# Designing an antibody Fv against a GYD domain-containing protein

The target was a GYD domain-containing protein from Deltaproteobacteria bacterium.

Target sequence: MPVYVSLLRFTQQGVEAVKEQGSRMDRIKEAYRAAGGELIAYYATRGRYDGIAVYRMKDDAAAAAFCLAIMSKGNVRSETMRAFEEAEYREILGNLPS

Starting heavy (HC) and light (LC) variable domains, each numbered sequentially: VH: QVQLKQSDAELVKPGASVKISCKASGYTFTKYLIHWVKQKPEQGLDWIGYIDPSDGDTKYNEKFKDKVTLTADKSSSTASMHLNSLTSEDSAVYFCKRLDSDNIYWGQGTTLTVSS VL: DILMTQSHKFMSTSVGDRVSITCKASQDILLFLAWYQQKPGRSPKVLIYSARYRATGVPDRFTGSGSGTDFTLTISNVQSEDLTDYFCQQLFDEPQTFGVGTKLELK

Folding the sequences together gives this model.
Amino acid sequence: MPVYVSLLRFTQQGVEAVKEQGSRMDRIKEAYRAAGGELIAYYATRGRYDGIAVYRMKDDAAAAAFCLAIMSKGNVRSETMRAFEEAEYREILGNLPS
Amino acid sequence: QVQLKQSDAELVKPGASVKISCKASGYTFTKYLIHWVKQKPEQGLDWIGYIDPSDGDTKYNEKFKDKVTLTADKSSSTASMHLNSLTSEDSAVYFCKRLDSDNIYWGQGTTLTVSS
Amino acid sequence: DILMTQSHKFMSTSVGDRVSITCKASQDILLFLAWYQQKPGRSPKVLIYSARYRATGVPDRFTGSGSGTDFTLTISNVQSEDLTDYFCQQLFDEPQTFGVGTKLELK
């Protein structure tokens, strides 16, 4: 399954809700499973972004739908990237046109 | 192998209370939510709510919040649903279920019959 | 609450046919729809999750399609064991809600 990275920023509403972040981790994992995916890792961060989520989804459409559903709740904004694991990246490099 | 084994069918009188249990095996009980679903033949399925076994956190469908209490016992890997003040409208098959990324595991169902 | 409507309670078919069962959501649920098969006296079995992905062990003849509000479960080359009940569930918002089901019968 493809890997994705989402860089998260809290909205004002999300900042107000931040106290519940720890108690919500199992609910967050459940949301990824409901979309047919899996949360690989989550990091709370300081600086420009408030969190980083690394996860698997079936394809780009599933990842996009999940991100829209999360953002529709109003607590976060996300910037999402398709990520390639080392073996995938090596295959991409091996197929570069000459 | 993931299994959710529910308690046996119950025949109870109106006004009584009942506890339906769901014993989990084949996975780490505290890492997944347990959802509960009610099924009546003519009316389909209703989502009751879930419990997080790790800390006892619950979410209820509003139509069941005064009828149902969900609990979980980590030591026995058992989730339980308590139904109070039973009426004939509570007669149904009740399921526990656990969601995964590529499957949904269901208990075998517990038939509750409320009759005088 | 999001209402899930299956317009046909019963559908007739023959072994070997292609049949399509529909489900309509009262609001946009993106791809957050599952399809279930349920045989009498048994627990539901998930066939399709996220509108279009087959669950592990589900035969290729089951396909899901649609997004937003209109969803379809298609069974190609119907087998005798497929003549049972099918229903949808939305997982977009709480409370999670189900269609009332479509019973597939022998013509």
């Amino acid at each position: 399954m493809p890997v994705y990275v989402s860089l998260l920023r809290f909205t004002q509403q999300g900042v107000e809700a931040v106290k519940e972040q720890g108690s919500r981790m199992d609910r967050i994992k459940e949301a990824y499973r409901a979309a047919g995916g899996e949360l690989i890792a989550y990091y709370a961060t300081r600086g420009r972004y408030d969190g980083i989520a690394v996860y698997r989804m079936k394809d780009d459409a599933a990842a996009a739908a999940f991100c829209l559903a999360i953002m529709s709740k109003g607590n976060v904004r996300s910037e999402t990237m398709r990520a390639f694991e080392e073996a995938e990246y090596r295959e991409i490099l091996g197929n570069l046109p000459s | 192998q993931v299994q959710l084994k529910q308690s046996d069918a119950e025949l109870v009188k109106p006004g009584a209370s009942v506890k339906i249990s769901c014993k989990a095996s084949g996975y780490t009980f505290t890492k997944y939510l347990i959802h509960w679903v009610k099924q009546k033949p003519e009316q389909g399925l209703d989502w009751i709510g879930y419990i997080d076994p790790s800390d006892g956190d619950t979410k209820y469908n509003e139509k069941f919040k005064d009828k149902v209490t969900l609990t979980a016992d980590k030591s026995s890997s058992t989730a339980s649903m308590h139904l109070n003040s039973l009426t004939s409208e509570d007669s149904a098959v009740y399921f526990c279920k656990r969601l995964d990324s590529d499957n949904i595991y269901w208990g075998q169902g517990t038939t509750l019959t409320v009759s005088s | 609450d999001i209402l899930m409507t299956q317009s046909h309670k019963f559908m007739s078919t023959s072994v070997g046919d292609r049949v399509s069962i529909t489900c309509k959501a009262s609001q946009d649920i993106l791809l957050f729809l599952a399809w279930y098969q349920q045989k009498p006296g048994r627990s539901p079995k998930v066939l399709i999750y996220s509108a279009r992905y087959r669950a592990t062990g589900v035969p290729d003849r089951f396909t899901g399609s649609g997004s937003g509000t209109d969803f379809t479960l298609t069974i190609s080359n119907v087998q005798s064991e497929d003549l049972t009940d099918y229903f949808c569930q939305q997982l977009f918002d709480e409370p999670q809600t189900f269609g009332v089901g479509t019973k597939l019968e022998l013509k």

All structures and binding outcomes here were computed, not measured.

## Round 1: HC D52R/LC L30T

HC Asp52, in CDR-H2, lay against the target's like-charged Asp26, while LC Leu30, in CDR-L1, touched target Ala65 and Ala69. The bottom line on this pair was poorer predicted binding, so the starting design remained the baseline.

The arginine formed a salt bridge with Asp26, and the threonine kept only Ala69. Lost nonpolar contact may have outweighed the charge pairing, but neither substitution was tested alone.

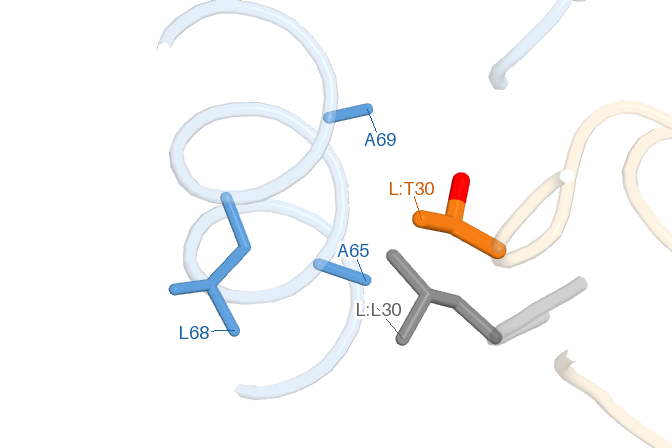
LC L30T beside target Ala65, Leu68 and Ala69, with the old side chain gray, the new one orange and target residues blue. Here and below, any dashes link polar atoms that lie close in one sampled model; the text goes by what most predictions agree on, which may be fewer bonds.

## Round 2: HC S54K

HC Ser54, in CDR-H2, hydrogen-bonded to target Asp26. Computationally, the binder carrying S54K compared favorably with the baseline and replaced it.

The lysine made a salt bridge with Asp26, which probably outweighed repulsion from the target's nearby Lys29.

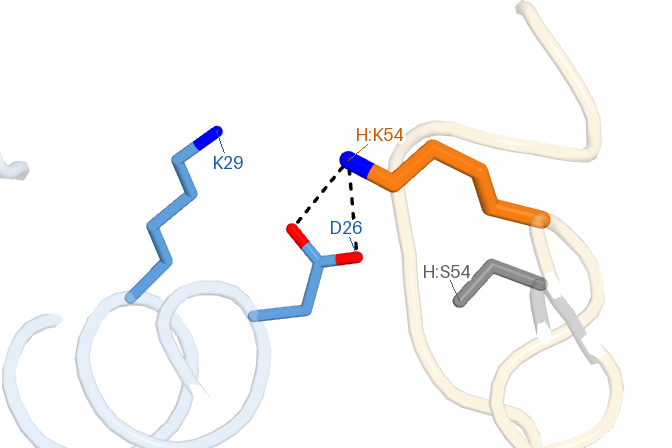
HC S54K with target Asp26 and Lys29.

## Round 3: LC Y53H

LC Tyr53, in CDR-L2, rested on target Lys58 and hydrogen-bonded to target Asp59. When assessed, Y53H was predicted to underperform the baseline by a wide margin and was dropped.

Histidine kept both interactions, but the binder shifted on the target. Perhaps the shorter side chain could reach its partners only by displacing the Fv; the contacts alone did not explain so large a loss.

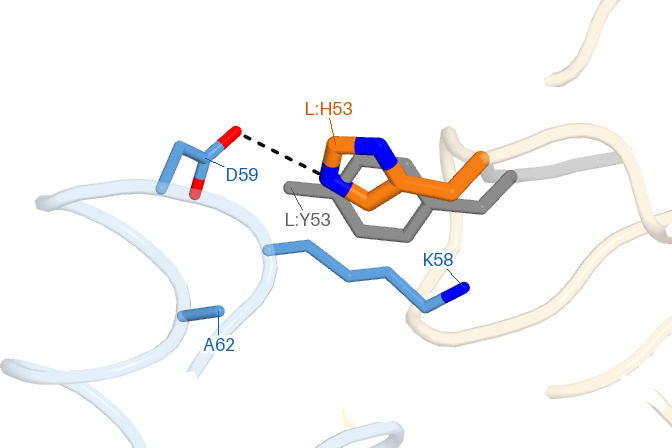
LC Y53H with target Lys58, Asp59 and Ala62.

## Round 4: LC L30F

In the current baseline, LC Leu30 lay on target Leu68 and Ala69. Predicted binding improved with L30F, which was carried forward.

The ring kept those contacts and reached target Ser72. LC Phe92 also settled against target Lys73, which lost its salt bridge to LC Asp93. Fuller coverage of this helix plausibly supplied the gain.

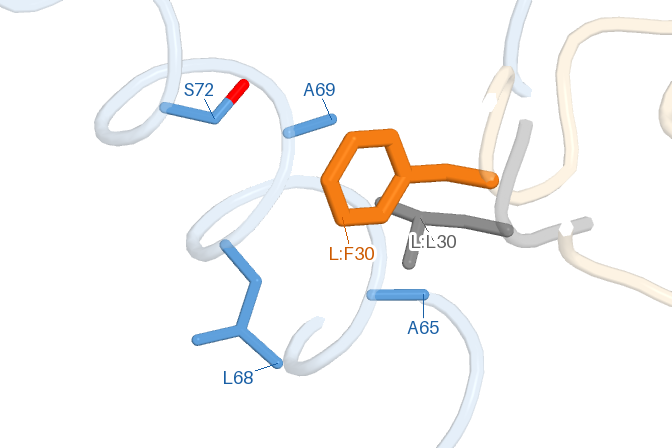
LC L30F with target Ala65, Leu68, Ala69 and Ser72.

## Round 5: HC K31E

HC Lys31, in CDR-H1, only grazed target Arg33. Computationally, K31E bound comparably to the baseline, which stood.

The glutamate paired with target Lys29 and made a backbone hydrogen bond to Arg33, but also approached the acidic Asp26. Attraction and repulsion may have cancelled.

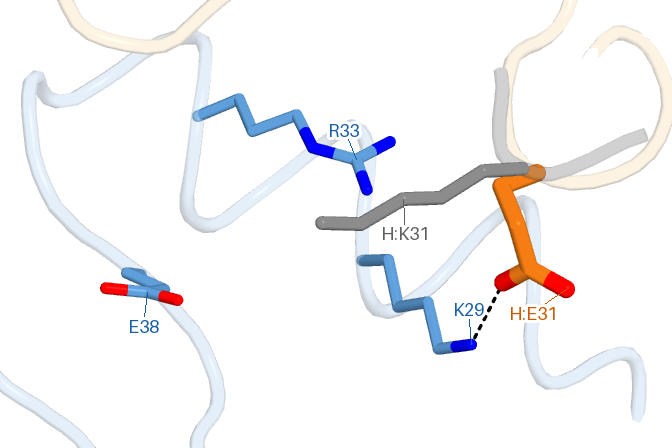
HC K31E with target Lys29, Arg33 and Glu38.

## Round 6: HC L33G/LC F30A

HC Leu33, in CDR-H1, leaned on target Glu30, and LC Phe30 covered target Leu68, Ala69 and Ser72. The double substitution fell far below the baseline in predicted binding and was discarded.

The glycine made a backbone hydrogen bond to Glu30, while the alanine had no lasting contact. HC Lys54 lost its salt bridge, and HC Leu99 left target Glu30 and Arg33. Trimming both side chains probably loosened the interface, though their shares could not be separated.

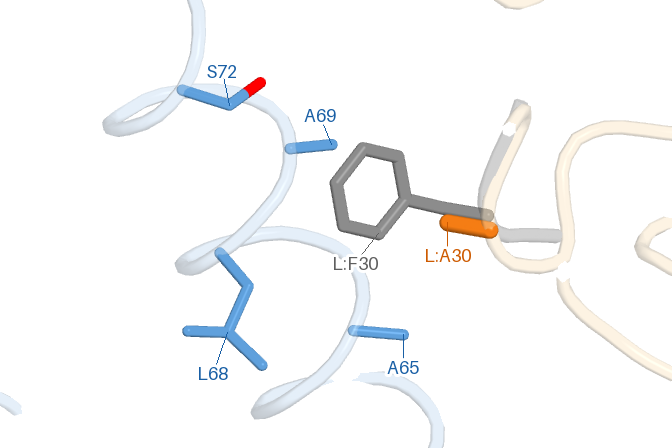
LC F30A with target Ala65, Leu68, Ala69 and Ser72.

## Round 7: LC F30N

This round exchanged the LC Phe30 ring, on target Leu68, Ala69 and Ser72, for a small amide. Predicted binding was essentially unaffected, and phenylalanine stayed.

Asparagine touched target Ala65 and Ala69 and hydrogen-bonded to the Ala65 backbone, while LC Glu94 gained a salt bridge with target Arg27. These polar interactions apparently made up for the ring.

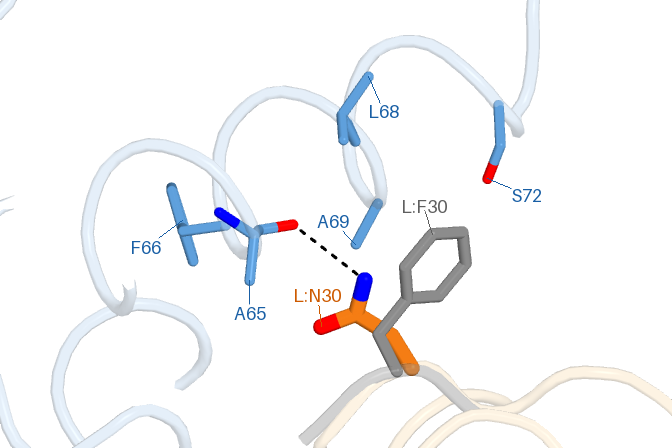
LC F30N with target Ala65, Phe66, Leu68, Ala69 and Ser72.

## Round 8: HC S101M

HC Ser101, in CDR-H3, hydrogen-bonded to the backbone of target Gly37. In the calculations, S101M bound about as well as the baseline and was not kept.

Methionine lay across target Met1, Gly36 and Gly37, seemingly an even trade of hydrogen bonding for surface contact.

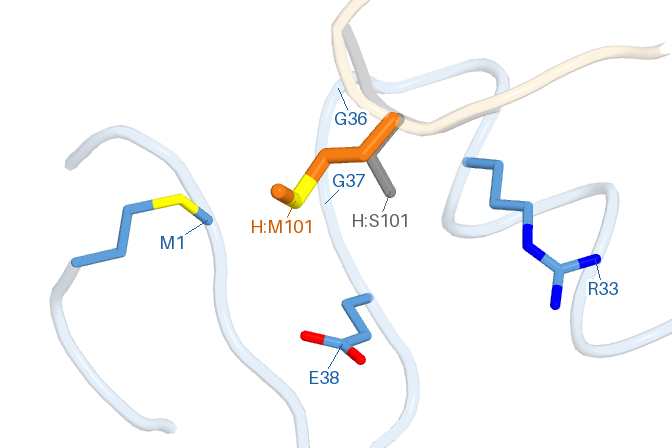
HC S101M with target Met1, Arg33, Gly36, Gly37 and Glu38.

## Round 9: HC L33K

Here a positive charge replaced HC Leu33, next to target Glu30. L33K was predicted to underperform the baseline severely and was rejected.

Lysine touched Glu30 without forming a salt bridge, and contacts from HC Tyr50 to target Arg27 and HC Asp52 to target Asp26 disappeared. Burying an unpaired charge was the likely cost.

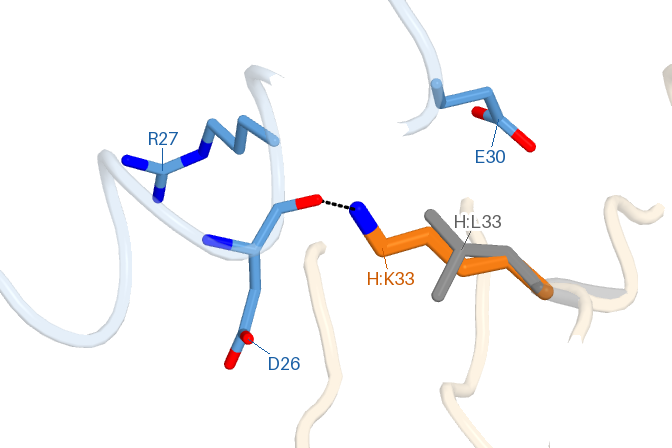
HC L33K with target Asp26, Arg27 and Glu30.

## Round 10: HC L33M

Methionine was next to replace HC Leu33 against target Glu30. The bottom line was no real change in predicted binding, so leucine remained.

Methionine also reached target Asp26 and Arg27, while HC Ser101 lost its hydrogen bond. A flexible nonpolar chain seemed to fit, with no net benefit from its reach.

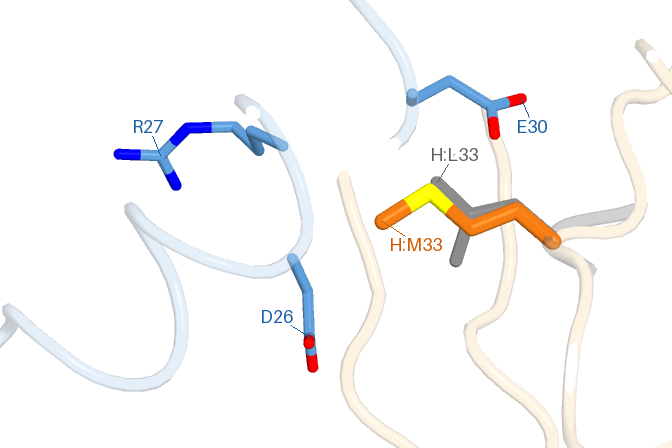
HC L33M with target Asp26, Arg27 and Glu30.

## Round 11: HC L33Y/LC D93E

HC Leu33 contacted target Glu30, and LC Asp93, in CDR-L3, just brushed target Lys73. Computationally, this pair bound unfavorably compared with the baseline and was set aside.

Tyrosine touched Glu30 and hydrogen-bonded to the backbone of target Asp26 and Arg27; the glutamate found no stable partner. Contacts from LC Tyr49 to target Lys58 and LC Ser50 to target Ala35 loosened. The bulky ring may have disturbed the fit, though its effect was not isolated.

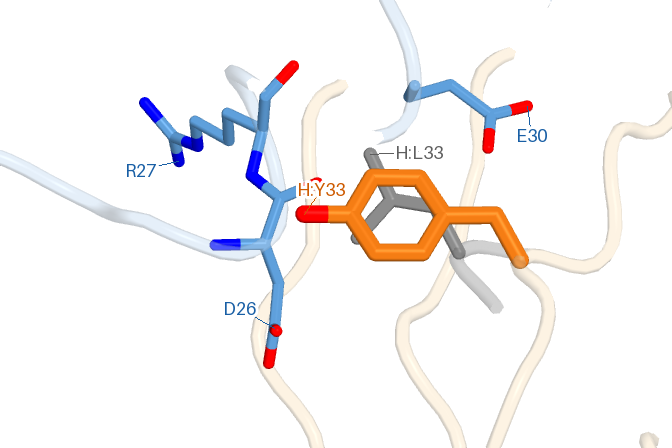
HC L33Y with target Asp26, Arg27 and Glu30.

## Round 12: HC Y32E

HC Tyr32, in CDR-H1, lay against target Arg33. Y32E was predicted to perform like the baseline and was not adopted.

The glutamate scarcely reached Arg33 despite its complementary charge. LC Tyr49 let go of target Lys58, but closer packing by HC Leu33 and HC His35 may have compensated.

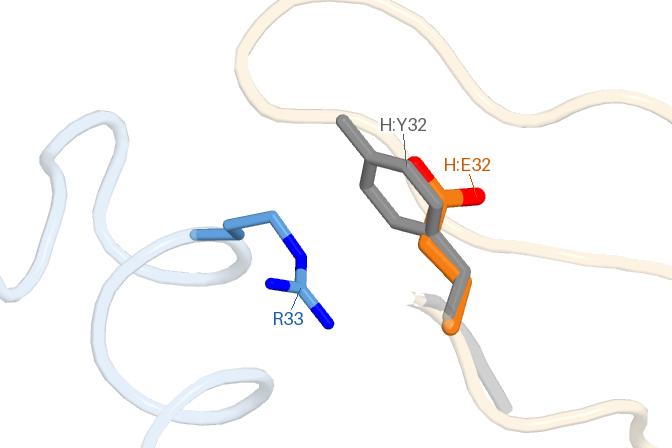
HC Y32E with target Arg33.

## Round 13: HC D52I/LC S50A

HC Asp52 still faced target Asp26, and LC Ser50, in CDR-L2, touched target Ala35 and hydrogen-bonded to its backbone. Predicted binding improved, and the pair entered the baseline.

Isoleucine packed against target Ser23, Asp26 and Arg27, while alanine kept the Ala35 contact without the hydrogen bond. Replacing charge repulsion with packing was a plausible cause, but either substitution could have contributed.

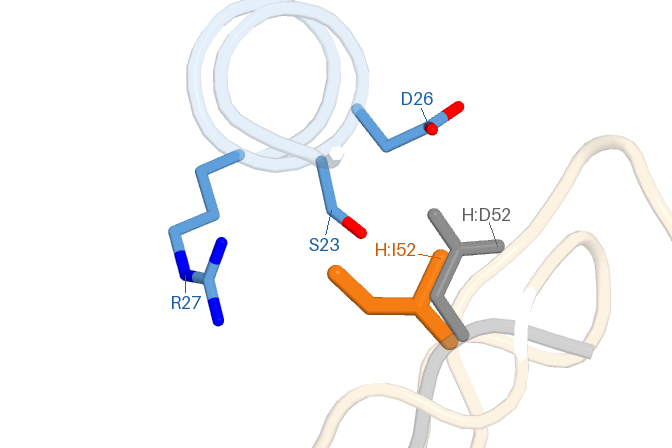
HC D52I with target Ser23, Asp26 and Arg27.

## Round 14: LC F30M

LC Phe30 still spanned target Leu68, Ala69 and Ser72. Computationally, F30M bound less well than the baseline, so phenylalanine was retained.

Methionine missed Ser72, and LC Phe92 no longer packed against target Lys73. It seemed to offer neither the ring's coverage nor asparagine's hydrogen bond.

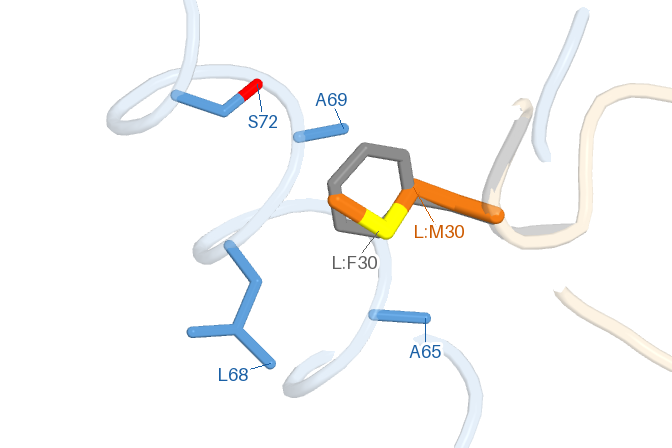
LC F30M with target Ala65, Leu68, Ala69 and Ser72.

## Round 15: HC D55N/HC L99M

HC Asp55, in CDR-H2, hydrogen-bonded to target Ser23, and HC Leu99, in CDR-H3, rested on target Glu30, Arg33 and Ala34. The variant was predicted to match the baseline, which was kept.

Both replacements preserved those contacts, probably explaining the tie, although HC Asp57 lost its salt bridge to target Arg27.

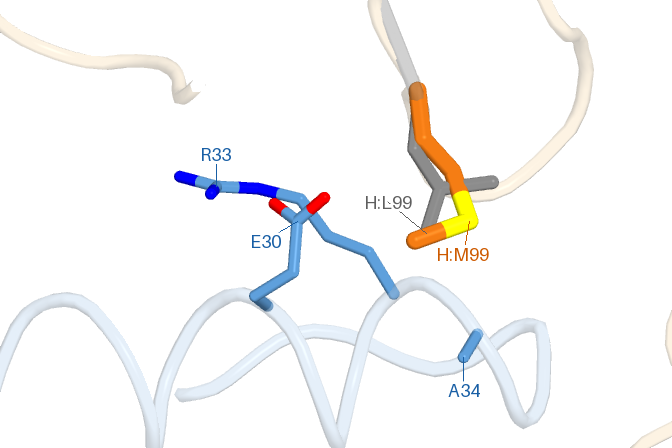
HC L99M with target Glu30, Arg33 and Ala34.

## Round 16: HC S101N

HC Ser101 again began hydrogen-bonded to the target's Gly37 backbone. S101N left predicted binding about the same, and serine stayed.

Asparagine lay against target Gly36 and Gly37 without that bond, suggesting, as methionine had, a tolerant position.

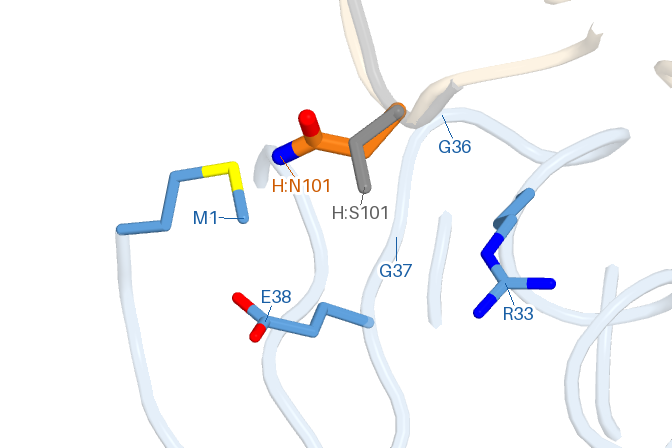
HC S101N with target Met1, Arg33, Gly36, Gly37 and Glu38.

## The final design

The best design came from round 13 and carried HC D52I/HC S54K/LC L30F/LC S50A. It was predicted to bind far better than the start, with a confidently modelled interface.

Final sequences: VH: QVQLKQSDAELVKPGASVKISCKASGYTFTKYLIHWVKQKPEQGLDWIGYIIPKDGDTKYNEKFKDKVTLTADKSSSTASMHLNSLTSEDSAVYFCKRLDSDNIYWGQGTTLTVSS VL: DILMTQSHKFMSTSVGDRVSITCKASQDIFLFLAWYQQKPGRSPKVLIYAARYRATGVPDRFTGSGSGTDFTLTISNVQSEDLTDYFCQQLFDEPQTFGVGTKLELK

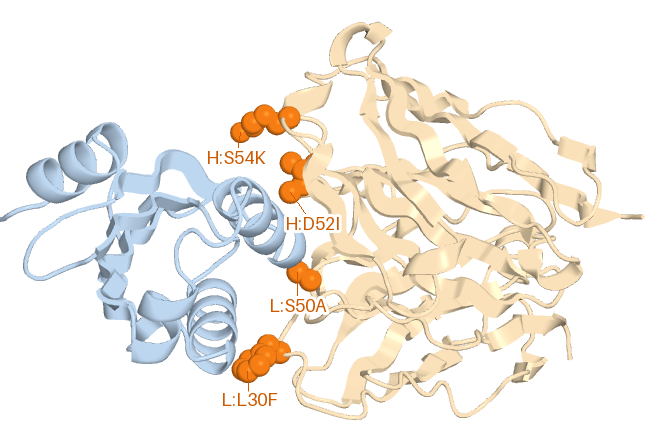
The final complex, with the target pale blue, the binder pale orange and side chains differing from the start as orange spheres.

## What this target wants

Along the target helix from Asp26 to Ala35, the predictions favored a lysine at HC 54 to pair with Asp26, and leucine or methionine at HC 33 and HC 99 around Glu30. They also favored isoleucine at HC 52 together with alanine at LC 50.

On the helix bearing target Ala69, they favored phenylalanine at LC 30 for coverage, or asparagine for a backbone hydrogen bond. LC Phe32 and LC Phe92 lined the same helix but were never varied. Beside target Lys58 and Asp59, tyrosine was strongly preferred to histidine at LC 53. HC 31, HC 32 and HC 101 tolerated the replacements tried.

The predictions argued against lysine at HC 33, methionine at LC 30 and stripping both side chains at once. A new salt bridge or extra contact was not enough by itself; the favored substitutions added theirs while largely preserving the surrounding fit.